# Editing an antibody against an immunity protein 35 domain

The target was an immunity protein 35 domain-containing protein, and the binder an antibody Fv. All structures and binding effects described here were computed, not measured.

Target sequence: MDQDIVMRARVMLLSANRRVVRGVEGLWIYRILTRVEPEAYGSKLAYVLVEASTSPLVRDLPERRMALLDEAVAVATALSPANPFRDKVLARALAAKRRELEGPPSAS

Starting design: VH: QVQLQQSGAELVKPGASVKLSCKASGYASTLRYAYWVKQRPGQGLEWIGEINTYNGKTNFNEKFKSKATLTVDKSSSTAYMQLSSLTSEDSAVYYCTRDYTKGYWGQGTLVTVSA VL: DIQMTQSPASLSVSVGETVTITCRASENVEGELAWYQQKQGKSPQLLVYAISTLADGVPSRFSGSGSGTQYSLKINSLQSEDFGSYYCQHVYRIPYTFGGGTKLEIK

The two are predicted to dock like this:
Amino acid sequence: MDQDIVMRARVMLLSANRRVVRGVEGLWIYRILTRVEPEAYGSKLAYVLVEASTSPLVRDLPERRMALLDEAVAVATALSPANPFRDKVLARALAAKRRELEGPPSAS
Amino acid sequence: QVQLQQSGAELVKPGASVKLSCKASGYASTLRYAYWVKQRPGQGLEWIGEINTYNGKTNFNEKFKSKATLTVDKSSSTAYMQLSSLTSEDSAVYYCTRDYTKGYWGQGTLVTVSA
Amino acid sequence: DIQMTQSPASLSVSVGETVTITCRASENVEGELAWYQQKQGKSPQLLVYAISTLADGVPSRFSGSGSGTQYSLKINSLQSEDFGSYYCQHVYRIPYTFGGGTKLEIK
Repeated sequence: MDQDIVMRARVMLLSANRRVVRGVEGLWIYRILTRVEPEAYGSKLAYVLVEASTSPLVRDLPERRMALLDEAVAVATALSPANPFRDKVLARALAAKRRELEGPPSAS
Repeated sequence: QVQLQQSGAELVKPGASVKLSCKASGYASTLRYAYWVKQRPGQGLEWIGEINTYNGKTNFNEKFKSKATLTVDKSSSTAYMQLSSLTSEDSAVYYCTRDYTKGYWGQGTLVTVSA
Repeated sequence: DIQMTQSPASLSVSVGETVTITCRASENVEGELAWYQQKQGKSPQLLVYAISTLADGVPSRFSGSGSGTQYSLKINSLQSEDFGSYYCQHVYRIPYTFGGGTKLEIK
């Protein structure tokens, strides 16, 4: 991982006026930081991935919604069993994925 | 490709209601939401609200919540916006739009409210 | 509501020039930001979404950037077809408000 891009992600996180940065910016930040500190940021990444799947940017893109949810499950599953947030973020990601599979049909 | 065809211009009196339509063609059945935007002459754009075309649920800009009613006829792929209790402030072009990443826009419907 | 303050309100430039239009949000919109072009008498057309992703068919002379509360649209080497009005919009939290617009005119 390029240290310059990691530092930029840390600066963006610090300059954001929020505990959890969401949206496109949050995804970019937490994907980078999770690669270098997975136990510190993986639960936030999983959380933001599920929230991103409900964004107007993917409302009409069922394959992209599912890709976000698959990534959220994968990130949460990779957390240590000792991580205090693992079970909560994994359950949330699995529930969202279940609803996506059972929701209204995609256009055909 | 999706094409959005809006209903024709409306000339209406104050206090009346008007129902605008927006018919989608092409493979619009993958589109979950329809959005409506207002533009008064020489003015910018205002987001009115949205409707989920599968279940009919709506979200509104609070400014328009009592002015606009959104409905959908899924069998004809047509979204509707009814504007009630019209005043001169409602004279505008109204656009329907779908998909914030593809940016499908109708041609607009001019509504003129004249005493 | 999140207010979107767009500047400049109008700009008079020549073909071939490079321009930058800015959009400031009253709150952090976390990159949920789009840009539109509207030519006189026409519907708006999407140029950029998610900060910097060009919509299909948009020439590469258009580019978007920014983060947090500040975003920019840059047009390199203006062409005659680029004159018109430009609007930013956030899609972060309802209502999805637009900027006040920037009118780009021939000098």

Numbering runs sequentially along each chain. The starting design straddled the target's P56–D60 loop. Heavy-chain Y100 and light-chain Y96 lay against P56, heavy-chain T101 and light-chain V91 met L57, and heavy-chain E50 formed a salt bridge with R59. The light chain also covered target residues around V24.

## Round 1: heavy-chain Y35F + Y54R, light-chain E32Q

Predicted binding deteriorated after these edits, and the starting design remained the running best. Light-chain E32 had hydrogen-bonded to target S55 and the V24 backbone, while heavy-chain Y54 rested on P104 and Y35 grazed R59. The variant could not be placed reliably, leaving the cause unresolved.

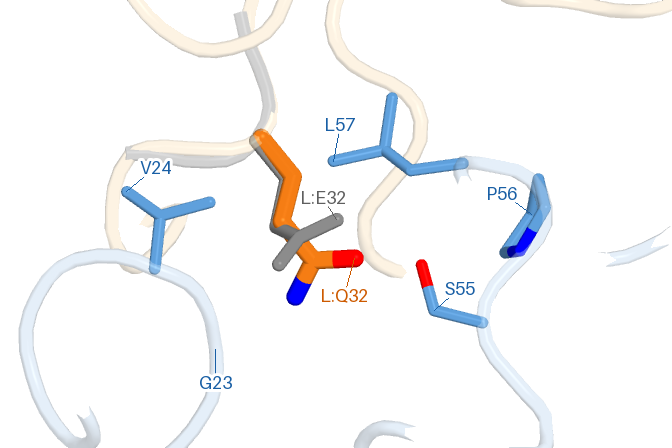
Light-chain E32Q near target V24 and S55, overlaid on the earlier pose, with the old side chain gray, the new orange and target residues blue. In every panel, a dashed line is a polar contact in that particular model; some don't hold up in repeat predictions, and the text doesn't count them.

## Round 2: heavy-chain S29K + Y100L + T101K

These edits were expected to weaken binding and were dropped. Y100 and T101 had covered target P56 and L57, while S29 was peripheral. No dependable pose emerged; losing a ring and adding charge beside nonpolar residues may have been costly.

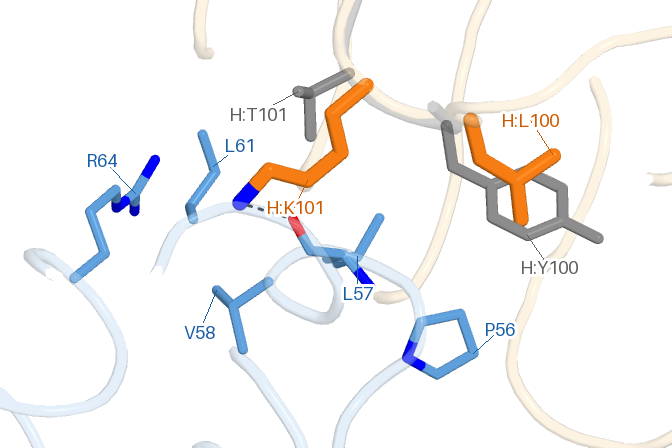
Heavy-chain T101K and Y100L near target P56 and L57.

## Round 3: heavy-chain L31E + D99S, light-chain Y92E

The binding prediction was about unchanged, so the running best stood. S99 removed a negative charge near target D60, but E31 introduced another, and light-chain E92 lost the tyrosine's hydrogen bond to R18. Gains and losses may have cancelled.

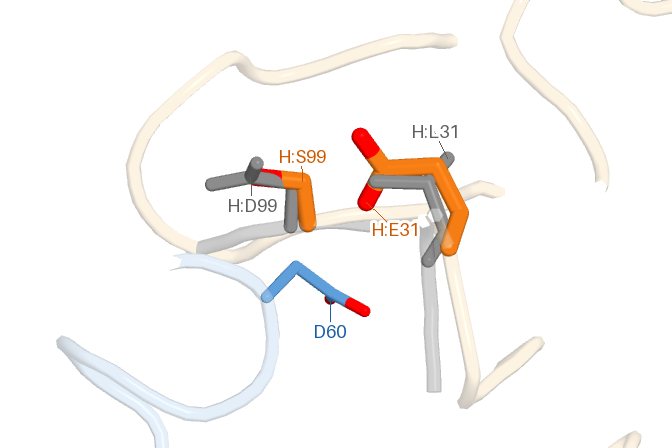
Heavy-chain L31E and D99S beside target D60.

## Round 4: heavy-chain S29A, light-chain G31L

Relative to the running best, this pair made the modelled interaction weaker and was discarded. Heavy-chain S29 had skimmed target A107, and light-chain G31 had brushed V24 and E25. Leucine may have crowded the glycine's site, though the variant's placement was uncertain.

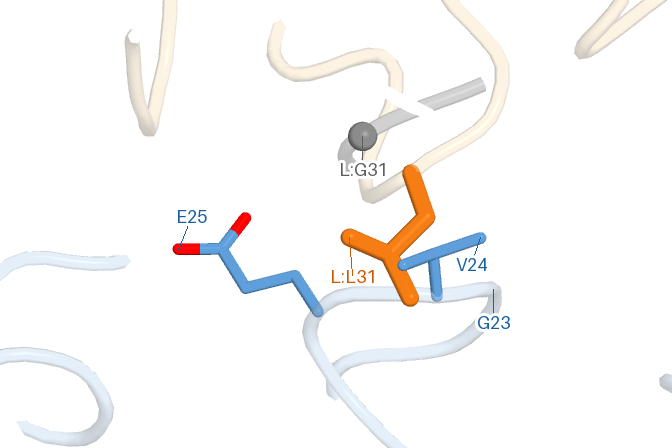
Light-chain G31L near target V24 and E25, overlaid on the earlier pose.

## Round 5: heavy-chain Y33P, light-chain Y92F

Computed binding declined, and neither edit was kept. Proline removed the aromatic ring lying against target R59, and phenylalanine lacked the hydroxyl suited to bonding with R18. Without a trustworthy pose, the two effects could not be separated.

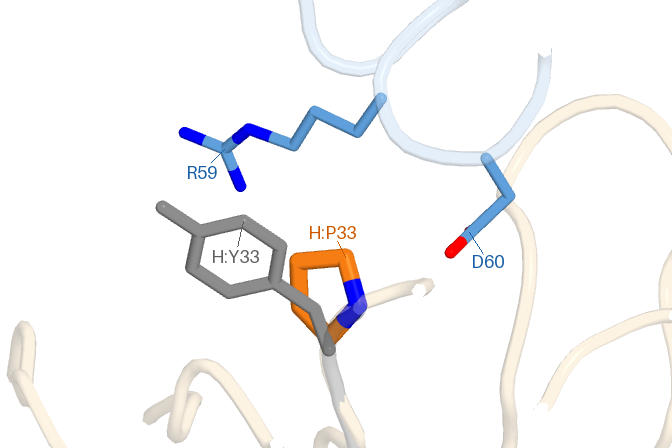
Heavy-chain Y33P near target R59 and D60, overlaid on the earlier pose.

## Round 6: light-chain Y49F + Y96L

The pair was predicted to weaken binding and was set aside. Framework Y49 had only grazed target L57, whereas Y96 lay against P56. Aromatic faces suit proline rings, so leucine was plausibly a poorer partner, but no clear pose confirmed this.

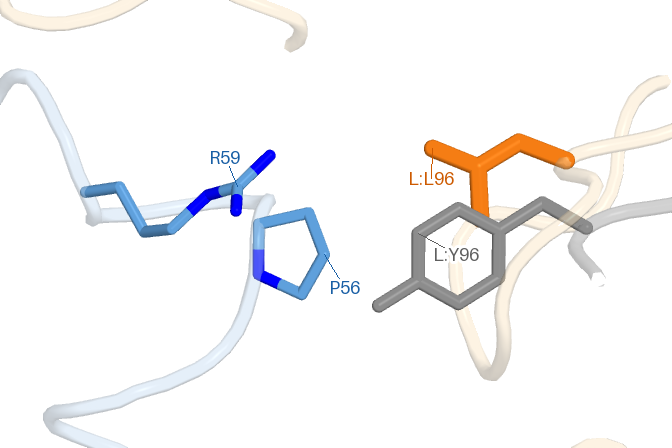
Light-chain Y96L near target P56 and R59.

## Round 7: heavy-chain T30I + E50W + D99Y

Predicted binding came out comparable, leaving the running best in place. The antibody took a different pose: W50 gave up the salt bridge to target R59, contacted P62 and hydrogen-bonded to the D60 backbone. I30 reached target E102, and Y99 met L101.

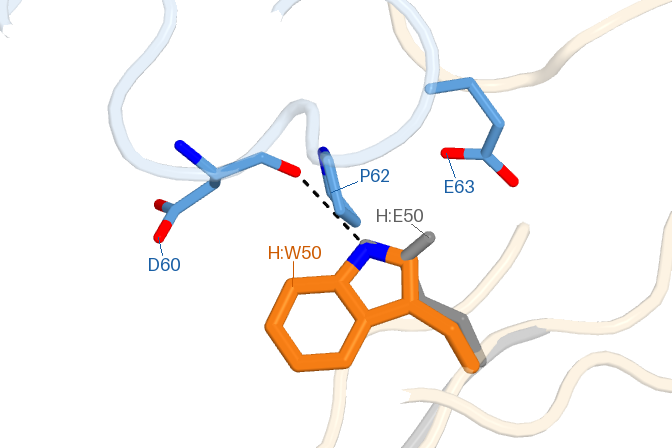
Heavy-chain E50W near target D60 and P62, with the old binder overlaid on the new pose.

## Round 8: heavy-chain Y35F + Y54E

These edits made the computed interaction weaker and were not retained. Y35 lost its hydroxyl near target R59, and a carboxylate replaced the ring against P104. The pose was unreliable, and Y35F had again accompanied loss of Y54, so either could have been responsible.

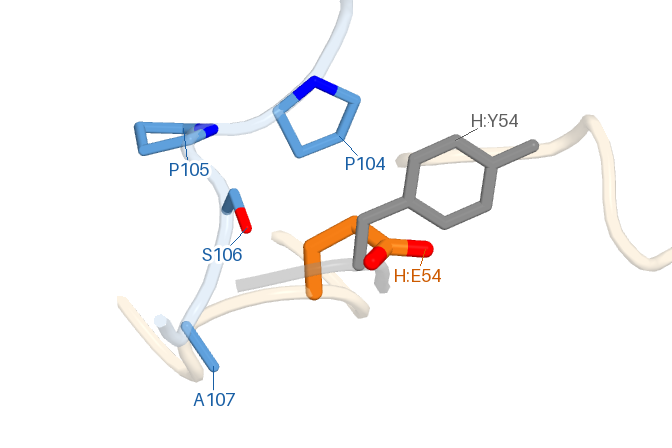
Heavy-chain Y54E near target P104–A107.

## Round 9: heavy-chain S29Q + R32Y, light-chain Y92F

Modelled binding deteriorated, and the running best was unchanged. R32 had made a backbone hydrogen bond to target D60 while sitting near the like-charged R65. Removing that charge did not suffice alongside the peripheral S29Q and loss of the Y92 hydroxyl at R18. No pose was convincing.

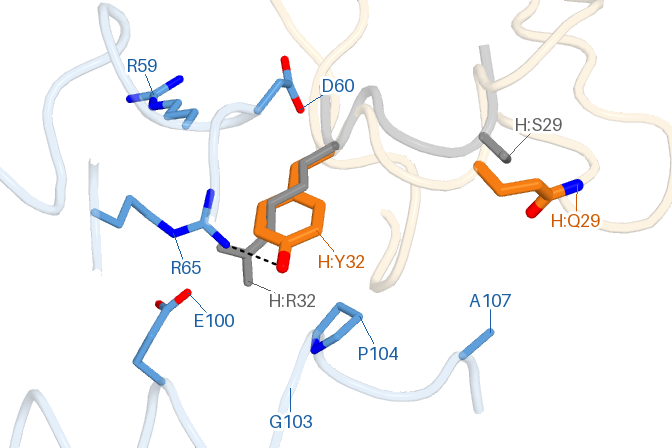
Heavy-chain R32Y and S29Q near target D60, R65 and A107.

## Round 10: heavy-chain Y54W + Y100S

This pair was expected to weaken binding and was left behind. It enlarged the ring at target P104 and removed the one at P56. Serine probably covered proline poorly, although the uncertain pose left tryptophan's part unknown.

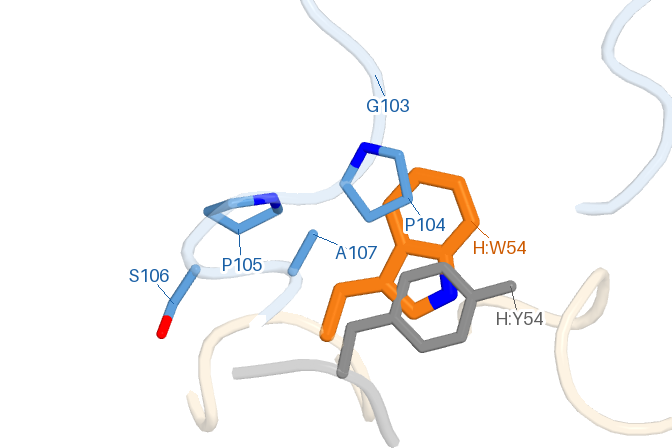
Heavy-chain Y54W near target P104–A107.

## Round 11: heavy-chain K102R, light-chain E32Y

Predicted binding improved greatly, and this variant became the running best. Light-chain Y32 traded the glutamate's hydrogen bonds for broad contact with target G23, V24, S55 and L57. Heavy-chain R102 made no lasting contact, so the ring filling this largely nonpolar patch was the likelier cause, though it was not tested alone.

Elsewhere, heavy-chain Y35 gained a hydrogen bond to R59, and heavy-chain R32 and D99 no longer sat near like charges. Light-chain E30 lost its salt bridge with R18.

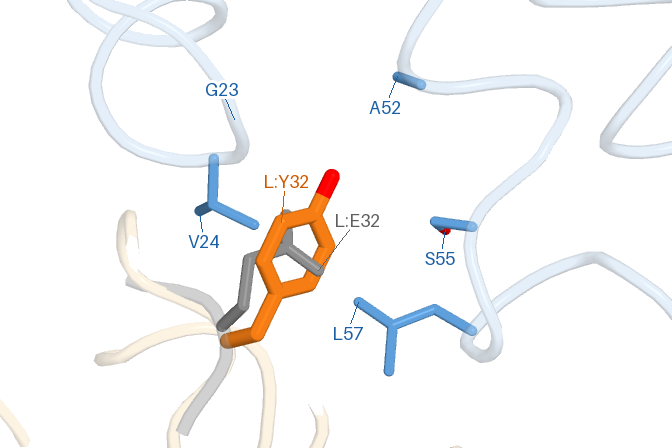
Light-chain E32Y near target G23, V24, S55 and L57.

## Round 12: heavy-chain Y33N, light-chain Y96S

These edits made the modelled interaction far weaker and were dropped. N33 hydrogen-bonded to target D60 instead of lying against R59, and S96 lost even the light touch on P56 and R59. The new bond apparently could not compensate for the missing aromatic surface.

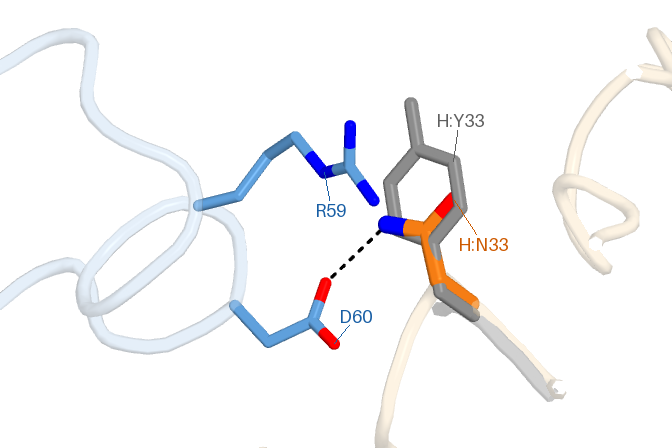
Heavy-chain Y33N near target R59 and D60.

## Round 13: heavy-chain Y33E, light-chain E30W

Computed binding deteriorated sharply, so the running best held. Glutamate might have paired with target R59, but it displaced the ring there. Bulky tryptophan replaced light-chain E30, which had contacted R22 and bonded backbone to backbone with V24. The variant had no credible pose to examine.

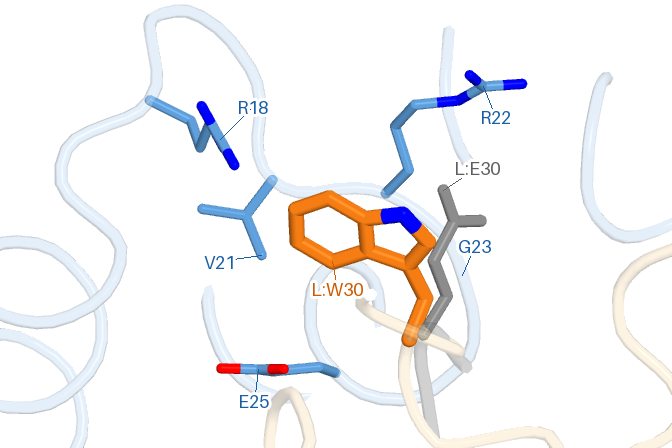
Light-chain E30W near target R18, R22 and E25.

## Round 14: heavy-chain L31D + D99N

The pair was predicted to strengthen binding and joined the running best. D31 kept contact with target D60 despite their like charges, and the neutral N99 only brushed D60 and L61. These contacts did not explain the gain well. A subtle loop adjustment may have helped, since heavy-chain T101 exchanged its packing against L57 for a hydrogen bond to that residue's backbone.

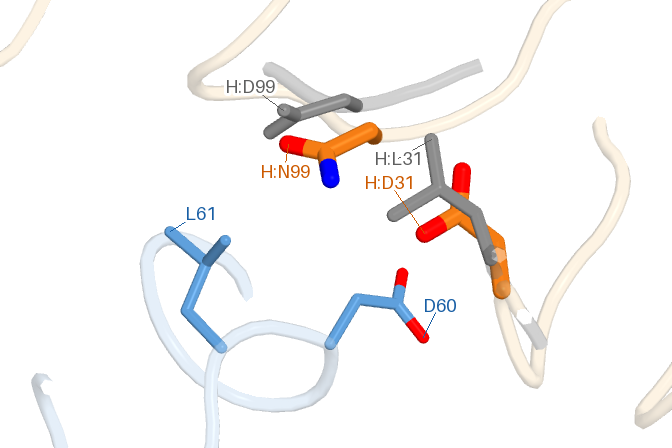
Heavy-chain L31D and D99N near target D60 and L61.

## Round 15: light-chain Y32G + V91I

Predicted binding fell far below the running best, and both edits were discarded. Glycine removed the side chain spanning target G23, V24, S55 and L57, while isoleucine added bulk beside L57. Emptying the patch was the more plausible cause, though the pose was indeterminate.

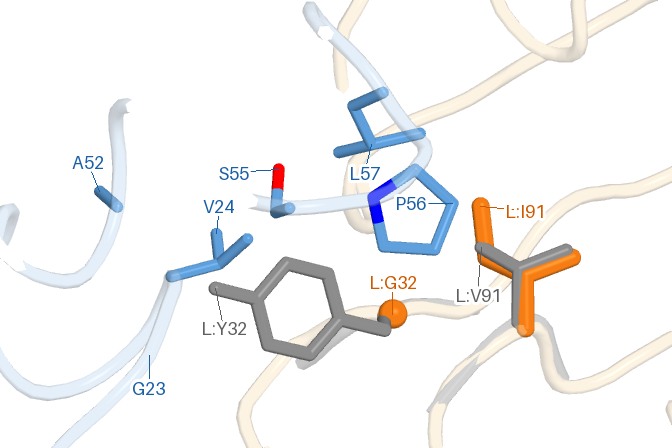
Light-chain Y32G and V91I near target V24, S55 and L57, overlaid on the earlier pose.

## Round 16: heavy-chain A28T + N52D, light-chain Y96F

These edits made the computed interaction stronger, and all were carried forward. F96 preserved the ring against target P56, showing that this contact did not need a hydroxyl. T28 and D52 had no persistent target contact, although heavy-chain T30 now met P62. The source of the gain remained unclear.

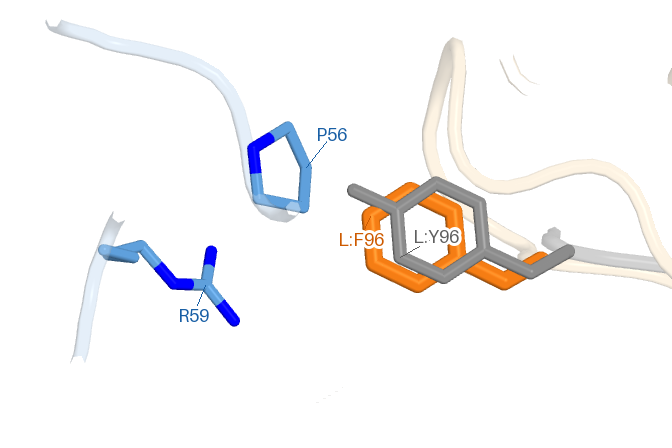
Light-chain Y96F near target P56 and R59.

## Round 17: heavy-chain Y100F, light-chain Y32Q

Modelled binding worsened markedly, and the running best stayed. F100 still lay against target P56. Q32 hydrogen-bonded to S55 and touched L57 but no longer covered G23 and V24, suggesting that it was the costlier edit. Hydrogen bonds from heavy-chain T101 to L57 and light-chain Y49 to R64 also disappeared.

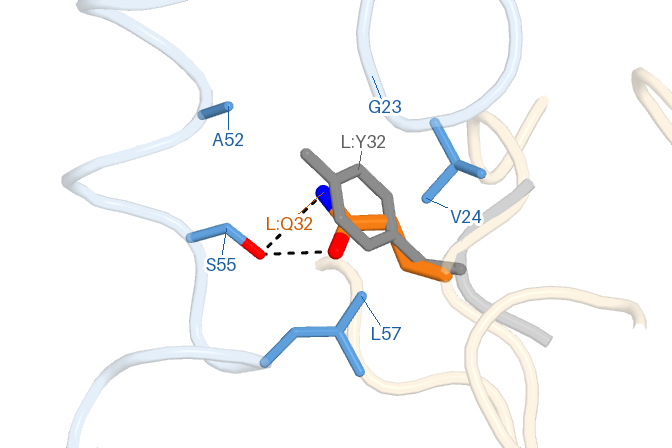
Light-chain Y32Q near target V24, S55 and L57.

## Round 18: light-chain Y32D + Y49N + I51P

These edits were expected to weaken binding greatly and were not kept. A short, charged aspartate replaced the Y32 ring, Y49N shortened the side chain bonding to target R64, and proline replaced the isoleucine against V24. With no reliable pose, their contributions were unresolved.

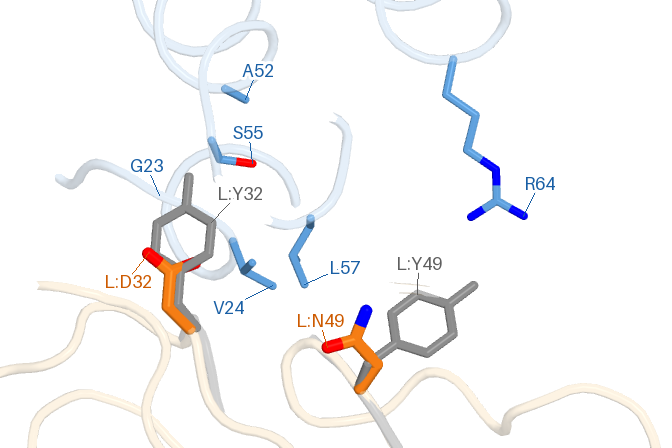
Light-chain Y32D and Y49N near target V24, L57 and R64, overlaid on the earlier pose.

## What the predictions favor

The best design came from round 16, with a confidently modelled interface and far stronger predicted binding than the start. It carried heavy-chain A28T + L31D + N52D + D99N + K102R and light-chain E32Y + Y96F.

Final design: VH: QVQLQQSGAELVKPGASVKLSCKASGYTSTDRYAYWVKQRPGQGLEWIGEIDTYNGKTNFNEKFKSKATLTVDKSSSTAYMQLSSLTSEDSAVYYCTRNYTRGYWGQGTLVTVSA VL: DIQMTQSPASLSVSVGETVTITCRASENVEGYLAWYQQKQGKSPQLLVYAISTLADGVPSRFSGSGSGTQYSLKINSLQSEDFGSYYCQHVYRIPFTFGGGTKLEIK

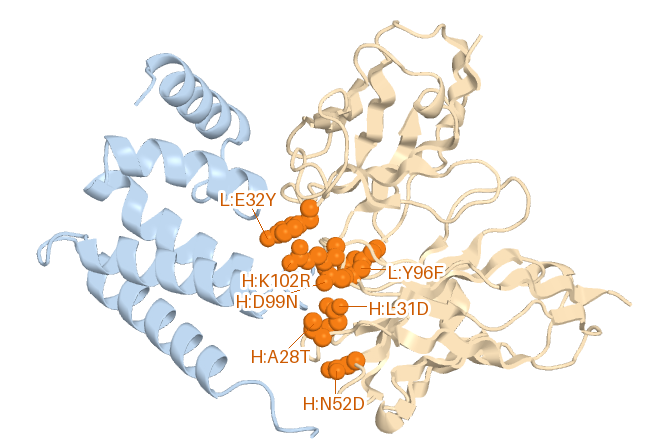
The final complex, with the target pale blue, the binder pale orange and side chains differing from the start as orange spheres.

The predictions most clearly favored tyrosine at light-chain 32, covering target G23, V24, S55 and L57, supported by nonpolar light-chain A50 and I51 at V24 and V91 at L57. They also favored aromatic rings at heavy-chain 100 and light-chain 96 against P56, heavy-chain 33 against R59, and heavy-chain 54 against P104.

Polar partners completed this pose: heavy-chain E50 and Y35 for R59, heavy-chain T101 for the L57 backbone, and light-chain Y49 for R64. Some like-charge neighbors were tolerated, including heavy-chain D31 beside D60.

Because edits always came in groups, these preferences are inferences. The predictions argued against adding bulk at light-chain 30 or 31 and, above all, against trading the central aromatic rings for small, polar or charged side chains, even ones offering a new hydrogen bond.